# Shaping a minibinder for an Aeromonas simiae Dabb family protein

An arginine stands out on a helical patch of the Dabb family protein from Aeromonas simiae, offering both a charged tip and a long stem to pack against. An 88-residue minibinder is designed against this patch.

Target sequence: MIRQILLIEFAPATQSAEVAALRSAFLALPRQVPGVLSVECGIGDRPQEQGFSHSVLLTFADEAARLRCLNHPDRLALEAQLSRCTSRLAVFDYTLYPDDRVGTEQGG

Starting binder: GSADERMVESFLKFLEVELSEEEAEEYFEAFFAFLLKNGIPISEKQVERILEVLYENHPDFSEETFERLVEIIEKYMKAMKKLAKKSQ

Computed backbone of the complex, before any changes:
Amino acid sequence: MIRQILLIEFAPATQSAEVAALRSAFLALPRQVPGVLSVECGIGDRPQEQGFSHSVLLTFADEAARLRCLNHPDRLALEAQLSRCTSRLAVFDYTLYPDDRVGTEQGG
Amino acid sequence: GSADERMVESFLKFLEVELSEEEAEEYFEAFFAFLLKNGIPISEKQVERILEVLYENHPDFSEETFERLVEIIEKYMKAMKKLAKKSQ
Repeated sequence: MIRQILLIEFAPATQSAEVAALRSAFLALPRQVPGVLSVECGIGDRPQEQGFSHSVLLTFADEAARLRCLNHPDRLALEAQLSRCTSRLAVFDYTLYPDDRVGTEQGG
Repeated sequence: GSADERMVESFLKFLEVELSEEEAEEYFEAFFAFLLKNGIPISEKQVERILEVLYENHPDFSEETFERLVEIIEKYMKAMKKLAKKSQ
């Protein structure tokens, strides 16, 4: 599995409708792109020392799925919109190996 | 610039993935439409590289499919020339 993390600081002039549209576009990707396993959008609700206010976490089945997503029309449109309304964007992609996680069993 | 180089590199890596002819056409349309909408030029060397990677990884695509993919690029090039003229 491959994960992609985005940390987003929106430009001051960004409207709430623009943020909502970006959120909806990210959350739609699993239905549009084969192999996008999940998308999670977070809003920082605690004091943030680094100024990022929003996060997105994407999980891909494999590298092919990641590449299909990155080049998909809906993702390209989303990235253009994101570029126009962010002052800072940090992106971090990594492979999640079985040995890189430990969890406790919780009833679902 | 570096941003357009990263976009082309991502697209080139995508062309190495197992693709159907329908997928290839869809993604070519999307990529070049995005470049056009954002006024992003690409060099002749980058076009040649895209075609080279496409042929190397998908030699079994029909001649008709290759013609459609080339047509997508040609339409983009034509439209970019129009944009350059308007800015004069």

All structures here are models, so every effect on binding is a prediction, not a measurement.

The arginine is the target's Arg68, met by binder residues Phe14, Glu18, Glu23 and Tyr27. Nearby, binder Ser10 hydrogen-bonds to target Asn71, while binder Val17 rests on target Ala64 and binder Phe34 covers target Leu76 and Ala80. Each variant is compared with the working design, the best so far, which is initially the starting binder. All changes are in the binder.

## Helix 2 and its neighbors

What does Glu23Tyr/Phe34Trp do? Computed binding goes down sharply, and the variant has no reliable placement. Tyrosine cannot reproduce the salt bridge from Glu23 to target Arg68, and tryptophan may be too bulky against target Leu76 and Ala80. Either helix 2 change could be responsible.

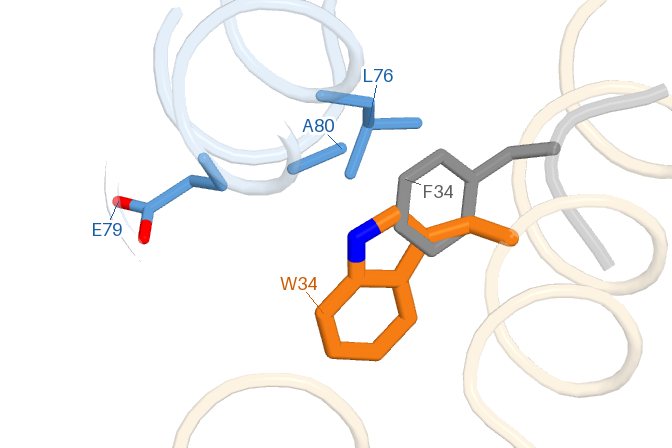
Phe34Trp is shown near target Leu76, Glu79 and Ala80, with the old side chain gray, the new one orange and target residues blue. These views use one predicted model apiece and draw its polar contacts as dashes; the text follows the consensus of the predictions, so the two can differ.

How does Ser10Ala/Phe34Asp fare? It sends computed binding far down, leaving the pose uncertain. Alanine removes the helix 1 hydroxyl that bonds to target Asn71, while aspartate brings a charge to the nonpolar Leu76 and Ala80. Both are plausible costs.

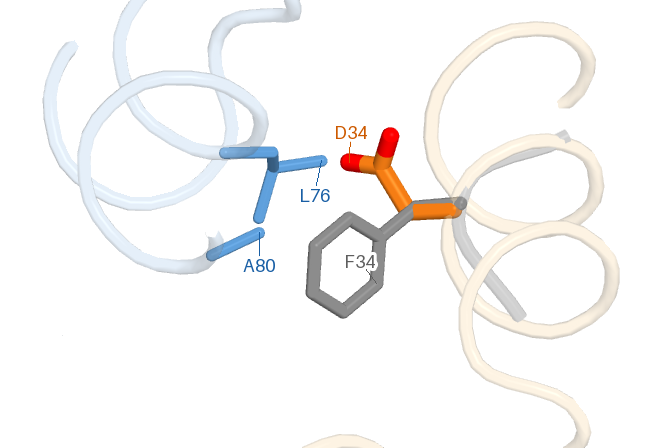
Phe34Asp, overlaid on the earlier pose, appears beside target Leu76 and Ala80.

What follows from Leu19Ile/Glu23Lys? Computed binding drops steeply, and no dependable pose emerges. Loop residue Leu19 only grazes target Arg68, whereas Glu23 pairs with its charge. Lysine could repel the arginine, though that effect is not isolated here.

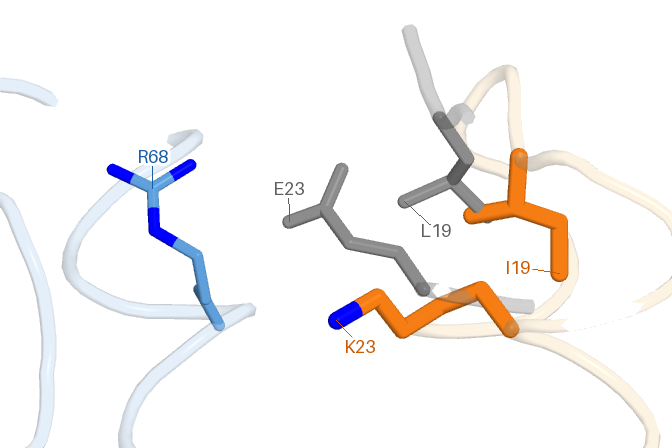
Glu23Lys and Leu19Ile are drawn with target Arg68.

What about Phe34Val alone? Computed binding goes down. Valine still meets target Leu76 but no longer reaches Ala80, suggesting that the ring's wider coverage helps in this design.

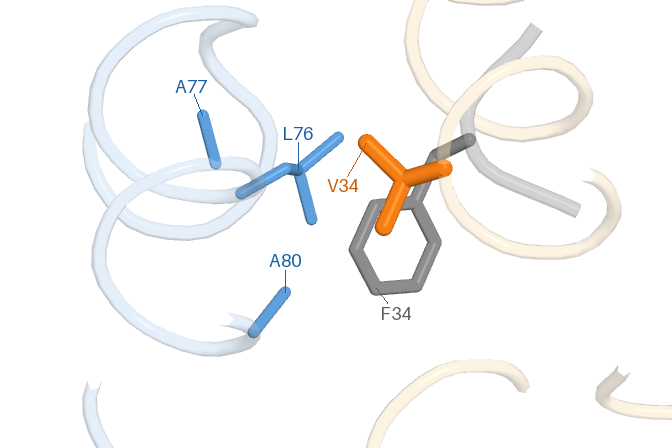
Phe34Val is shown with target Leu76, Ala77 and Ala80.

Where does Glu23Leu/Glu26Asp lead? To a large fall in computed binding, without a trustworthy pose. Leucine gives up the salt bridge to target Arg68, and aspartate shortens a residue that only brushes target Pro73. The lost charge pair seems the likelier cause.

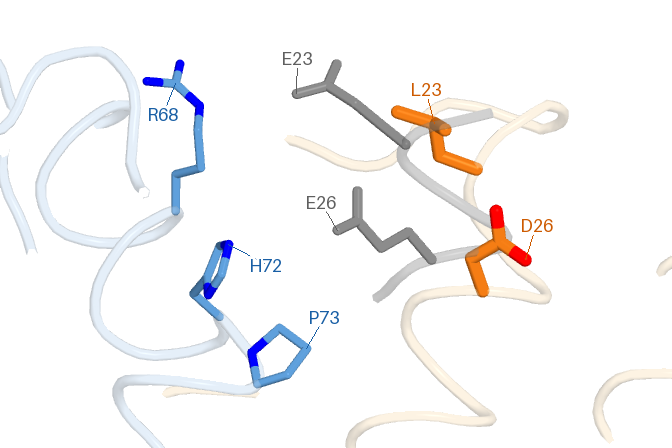
Glu23Leu and Glu26Asp appear with target Arg68, His72 and Pro73.

How does the binder respond to Glu18Ile/Phe34Ala? Its computed binding goes far down and its placement becomes unclear. Loop residue Glu18 shares a backbone hydrogen bond with target Arg68, which a branched isoleucine might disturb. Alanine also offers little surface to target Leu76 and Ala80.

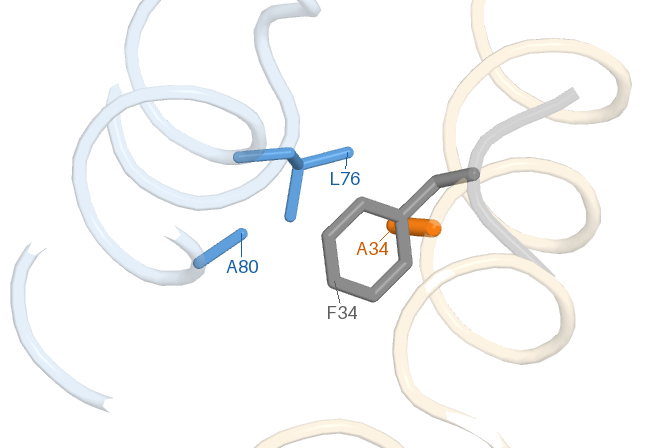
Phe34Ala is drawn beside target Leu76 and Ala80.

## Around the target's Arg68 and Asn71

What happens with Ser10Leu/Phe14Thr in helix 1? Computed binding goes down, and the binder shifts. Phe14 lies against target Leu67, Arg68 and Asn71, whereas Thr14 just hydrogen-bonds to Asn71. Position 10 trades its bond to Asn71 for packing against target Glu79.

Binder Arg6, Met7 and Val17 gain contacts with target Glu79, Leu76 and Leu67, respectively, while binder Lys13, Val17 and Glu18 lose theirs with Leu67, Ala64 and Arg68. The gains apparently do not repay the losses.

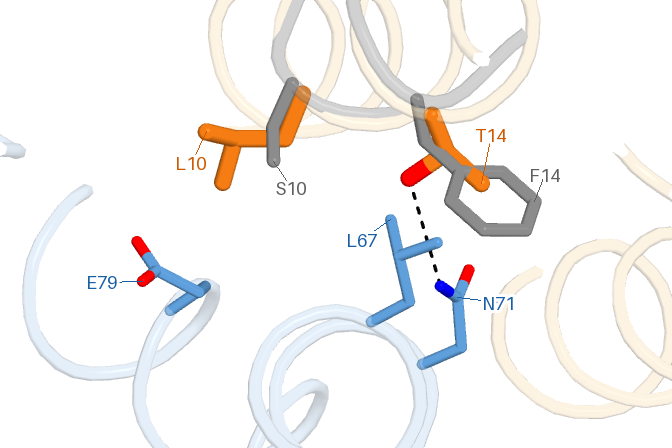
Phe14Thr and Ser10Leu are shown with target Leu67, Asn71 and Glu79, the old binder overlaid on the new pose.

What is the effect of Glu26Asp/Tyr27Leu? A steep decline in computed binding, with no settled pose. Glu26 hardly meets the target, but Tyr27 hydrogen-bonds to the backbone of target Arg68 and nestles against Arg68, Asn71 and His72. Leucine lacks both ring and hydroxyl, which may explain the decline.

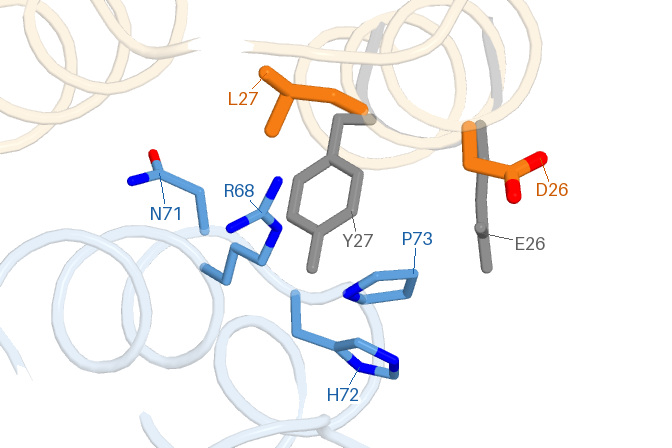
Tyr27Leu and Glu26Asp, overlaid on the earlier pose, appear with target Arg68, Asn71, His72 and Pro73.

And Tyr27Thr/Phe34Val? Computed binding goes down, and the pose is unreliable. Threonine has a hydroxyl but is probably too short to reach target Arg68 as tyrosine does, and valine alone already carries a cost. The contacts do not explain why this fall is milder than the previous one.

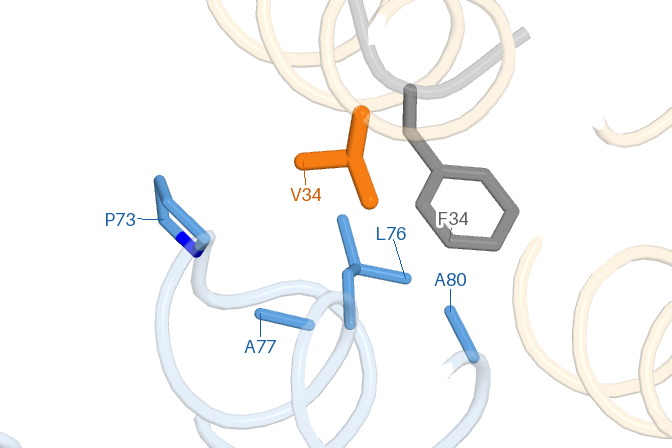
Phe34Val is drawn with target Pro73, Leu76, Ala77 and Ala80.

How does Leu19Ala/Glu23Asp compare? Computed binding goes down heavily, with no credible placement. Aspartate keeps the negative charge but is one carbon shorter, so it may miss target Arg68. Alternatively, Leu19 may support the loop despite its slight contact with that arginine.

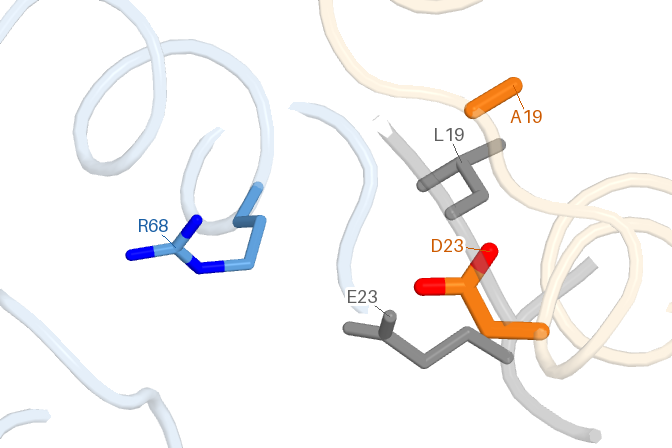
Glu23Asp and Leu19Ala are shown around target Arg68.

What does Phe11Leu do in helix 1? It takes computed binding far down and leaves the pose in doubt. Phe11 only skims target Asn71, so its contacts cannot account for this. The ring may help hold the binder's own shape.

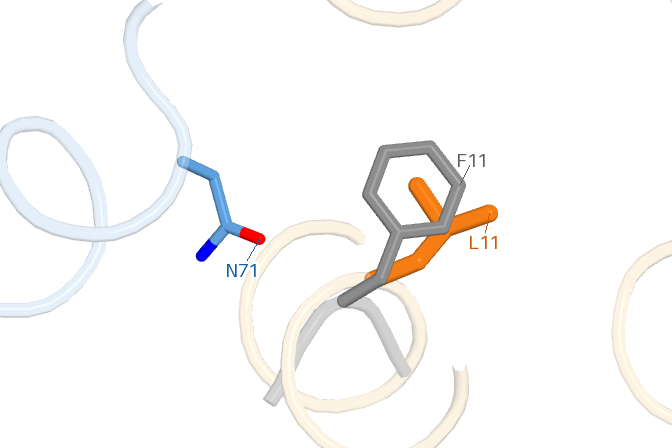
Phe11Leu, overlaid on the earlier pose, appears beside target Asn71.

What comes of Ser10Ala by itself? Computed binding falls sharply, and no firm pose is found. Only a hydroxyl is removed, so the starting binder seems to depend on its hydrogen bond to target Asn71. This change could suffice to explain the Ser10Ala/Phe34Asp result.

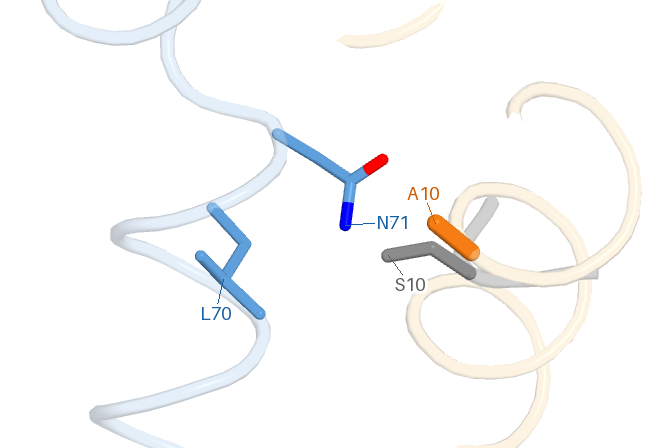
Ser10Ala, overlaid on the earlier pose, is shown with target Leu70 and Asn71.

How does Phe14Ser/Tyr27Gln turn out? Computed binding goes down by a wide margin, with the placement unresolved. Together the two rings cover target Leu67, Arg68, Asn71 and His72, and smaller polar side chains probably cannot replace that surface.

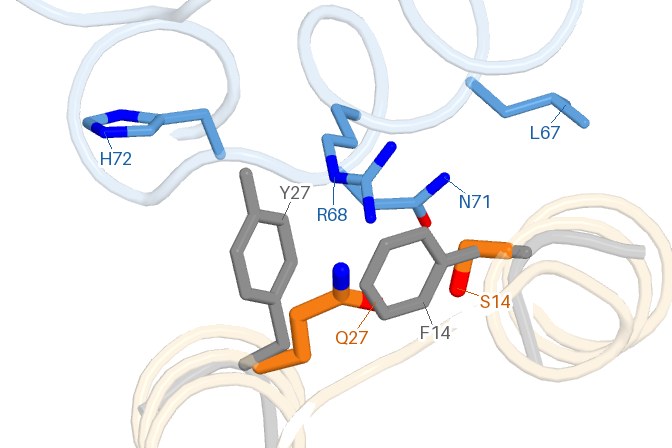
Tyr27Gln and Phe14Ser, overlaid on the earlier pose, appear with target Leu67, Arg68, Asn71 and His72.

## The loop and its flanking helices

What does Val17Leu do in the loop? Computed binding goes up sharply. Valine touches only target Ala64, while the longer leucine also reaches Leu67 and Arg68. The added nonpolar packing likely outweighs a contact lost between binder Phe14 and target Asn71. This variant becomes the working design.

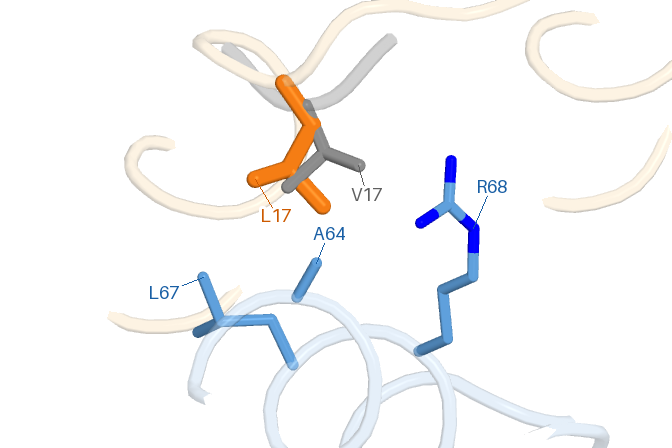
Val17Leu is drawn with target Ala64, Leu67 and Arg68.

With Leu17 in place, how does Ser10Asn fare? Computed binding holds about level, so the working design stays as it is. Serine here makes two hydrogen bonds to target Asn71, and asparagine keeps only the one involving backbone. Perhaps another small polar residue serves where alanine does not, or Leu17 makes the position more forgiving.

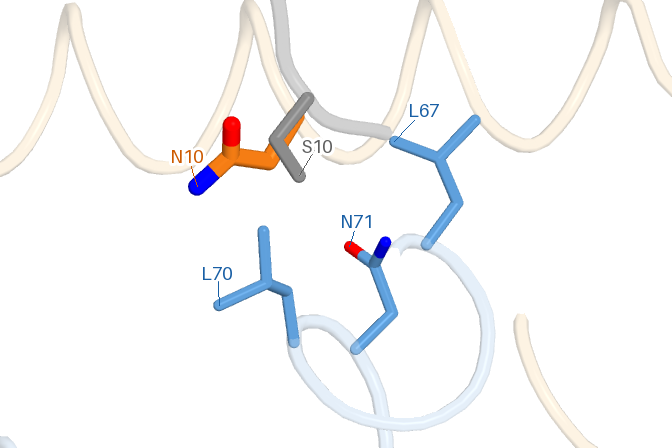
Ser10Asn is shown with target Leu67, Leu70 and Asn71.

What results from Ser10Asn/Phe34Val? Computed binding goes up, and both changes join the working design. Asn10 again keeps just the backbone hydrogen bond to target Asn71, but now also leans on Leu70. Val34 retains target Leu76 and gives up Ala80. Binder Arg6 gains a salt bridge to target Glu79, and binder Met7 settles against Leu76 and Glu79. Binder Glu23 and Tyr27 lose packing with target Arg68 and His72, respectively, though the Glu23 salt bridge survives.

Ser10Asn alone is neutral and Phe34Val hurts the starting binder, so the benefit appears to depend on context. The smaller valine may let helix 1 approach more closely in this setting.

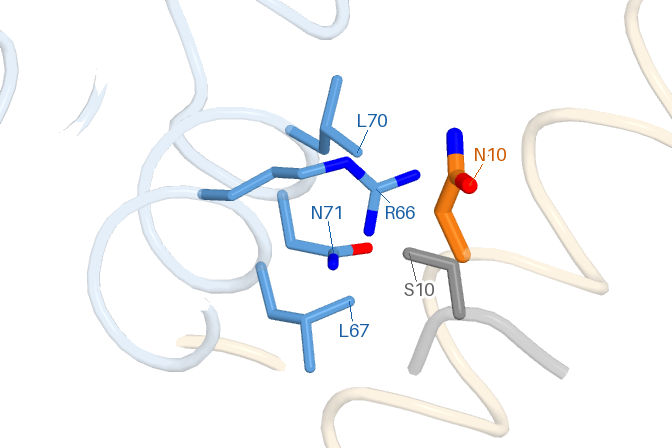
Ser10Asn appears with target Arg66, Leu67, Leu70 and Asn71.

## The whole interface

The best design overall is Ser10Asn/Val17Leu/Phe34Val, with computed binding far above that of the start.

Final binder: GSADERMVENFLKFLELELSEEEAEEYFEAFFAVLLKNGIPISEKQVERILEVLYENHPDFSEETFERLVEIIEKYMKAMKKLAKKSQ

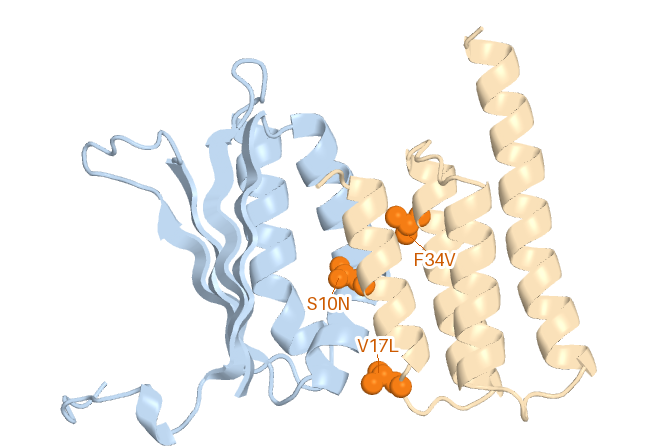
The final complex shows the target in pale blue and the binder in pale orange, with side chains that differ from the start as orange spheres.

The predictions favor a binder that surrounds target Arg68. Leucine at binder position 17, covering target Ala64 and Leu67, gives the clearest gain. Glutamate at 23 and aromatic rings at 14 and 27 also appear favored, though that evidence comes from paired changes. Near target Asn71, the models prefer phenylalanine at 11 and a small polar residue at 10. Target Leu76 suits a nonpolar partner at 34, whose best size depends on the rest of the binder, and target Glu79 offers a salt bridge to binder Arg6.

The predictions argue against removing or reversing the charge at 23, shrinking the central rings, and placing alanine at 10 or a charge at 34.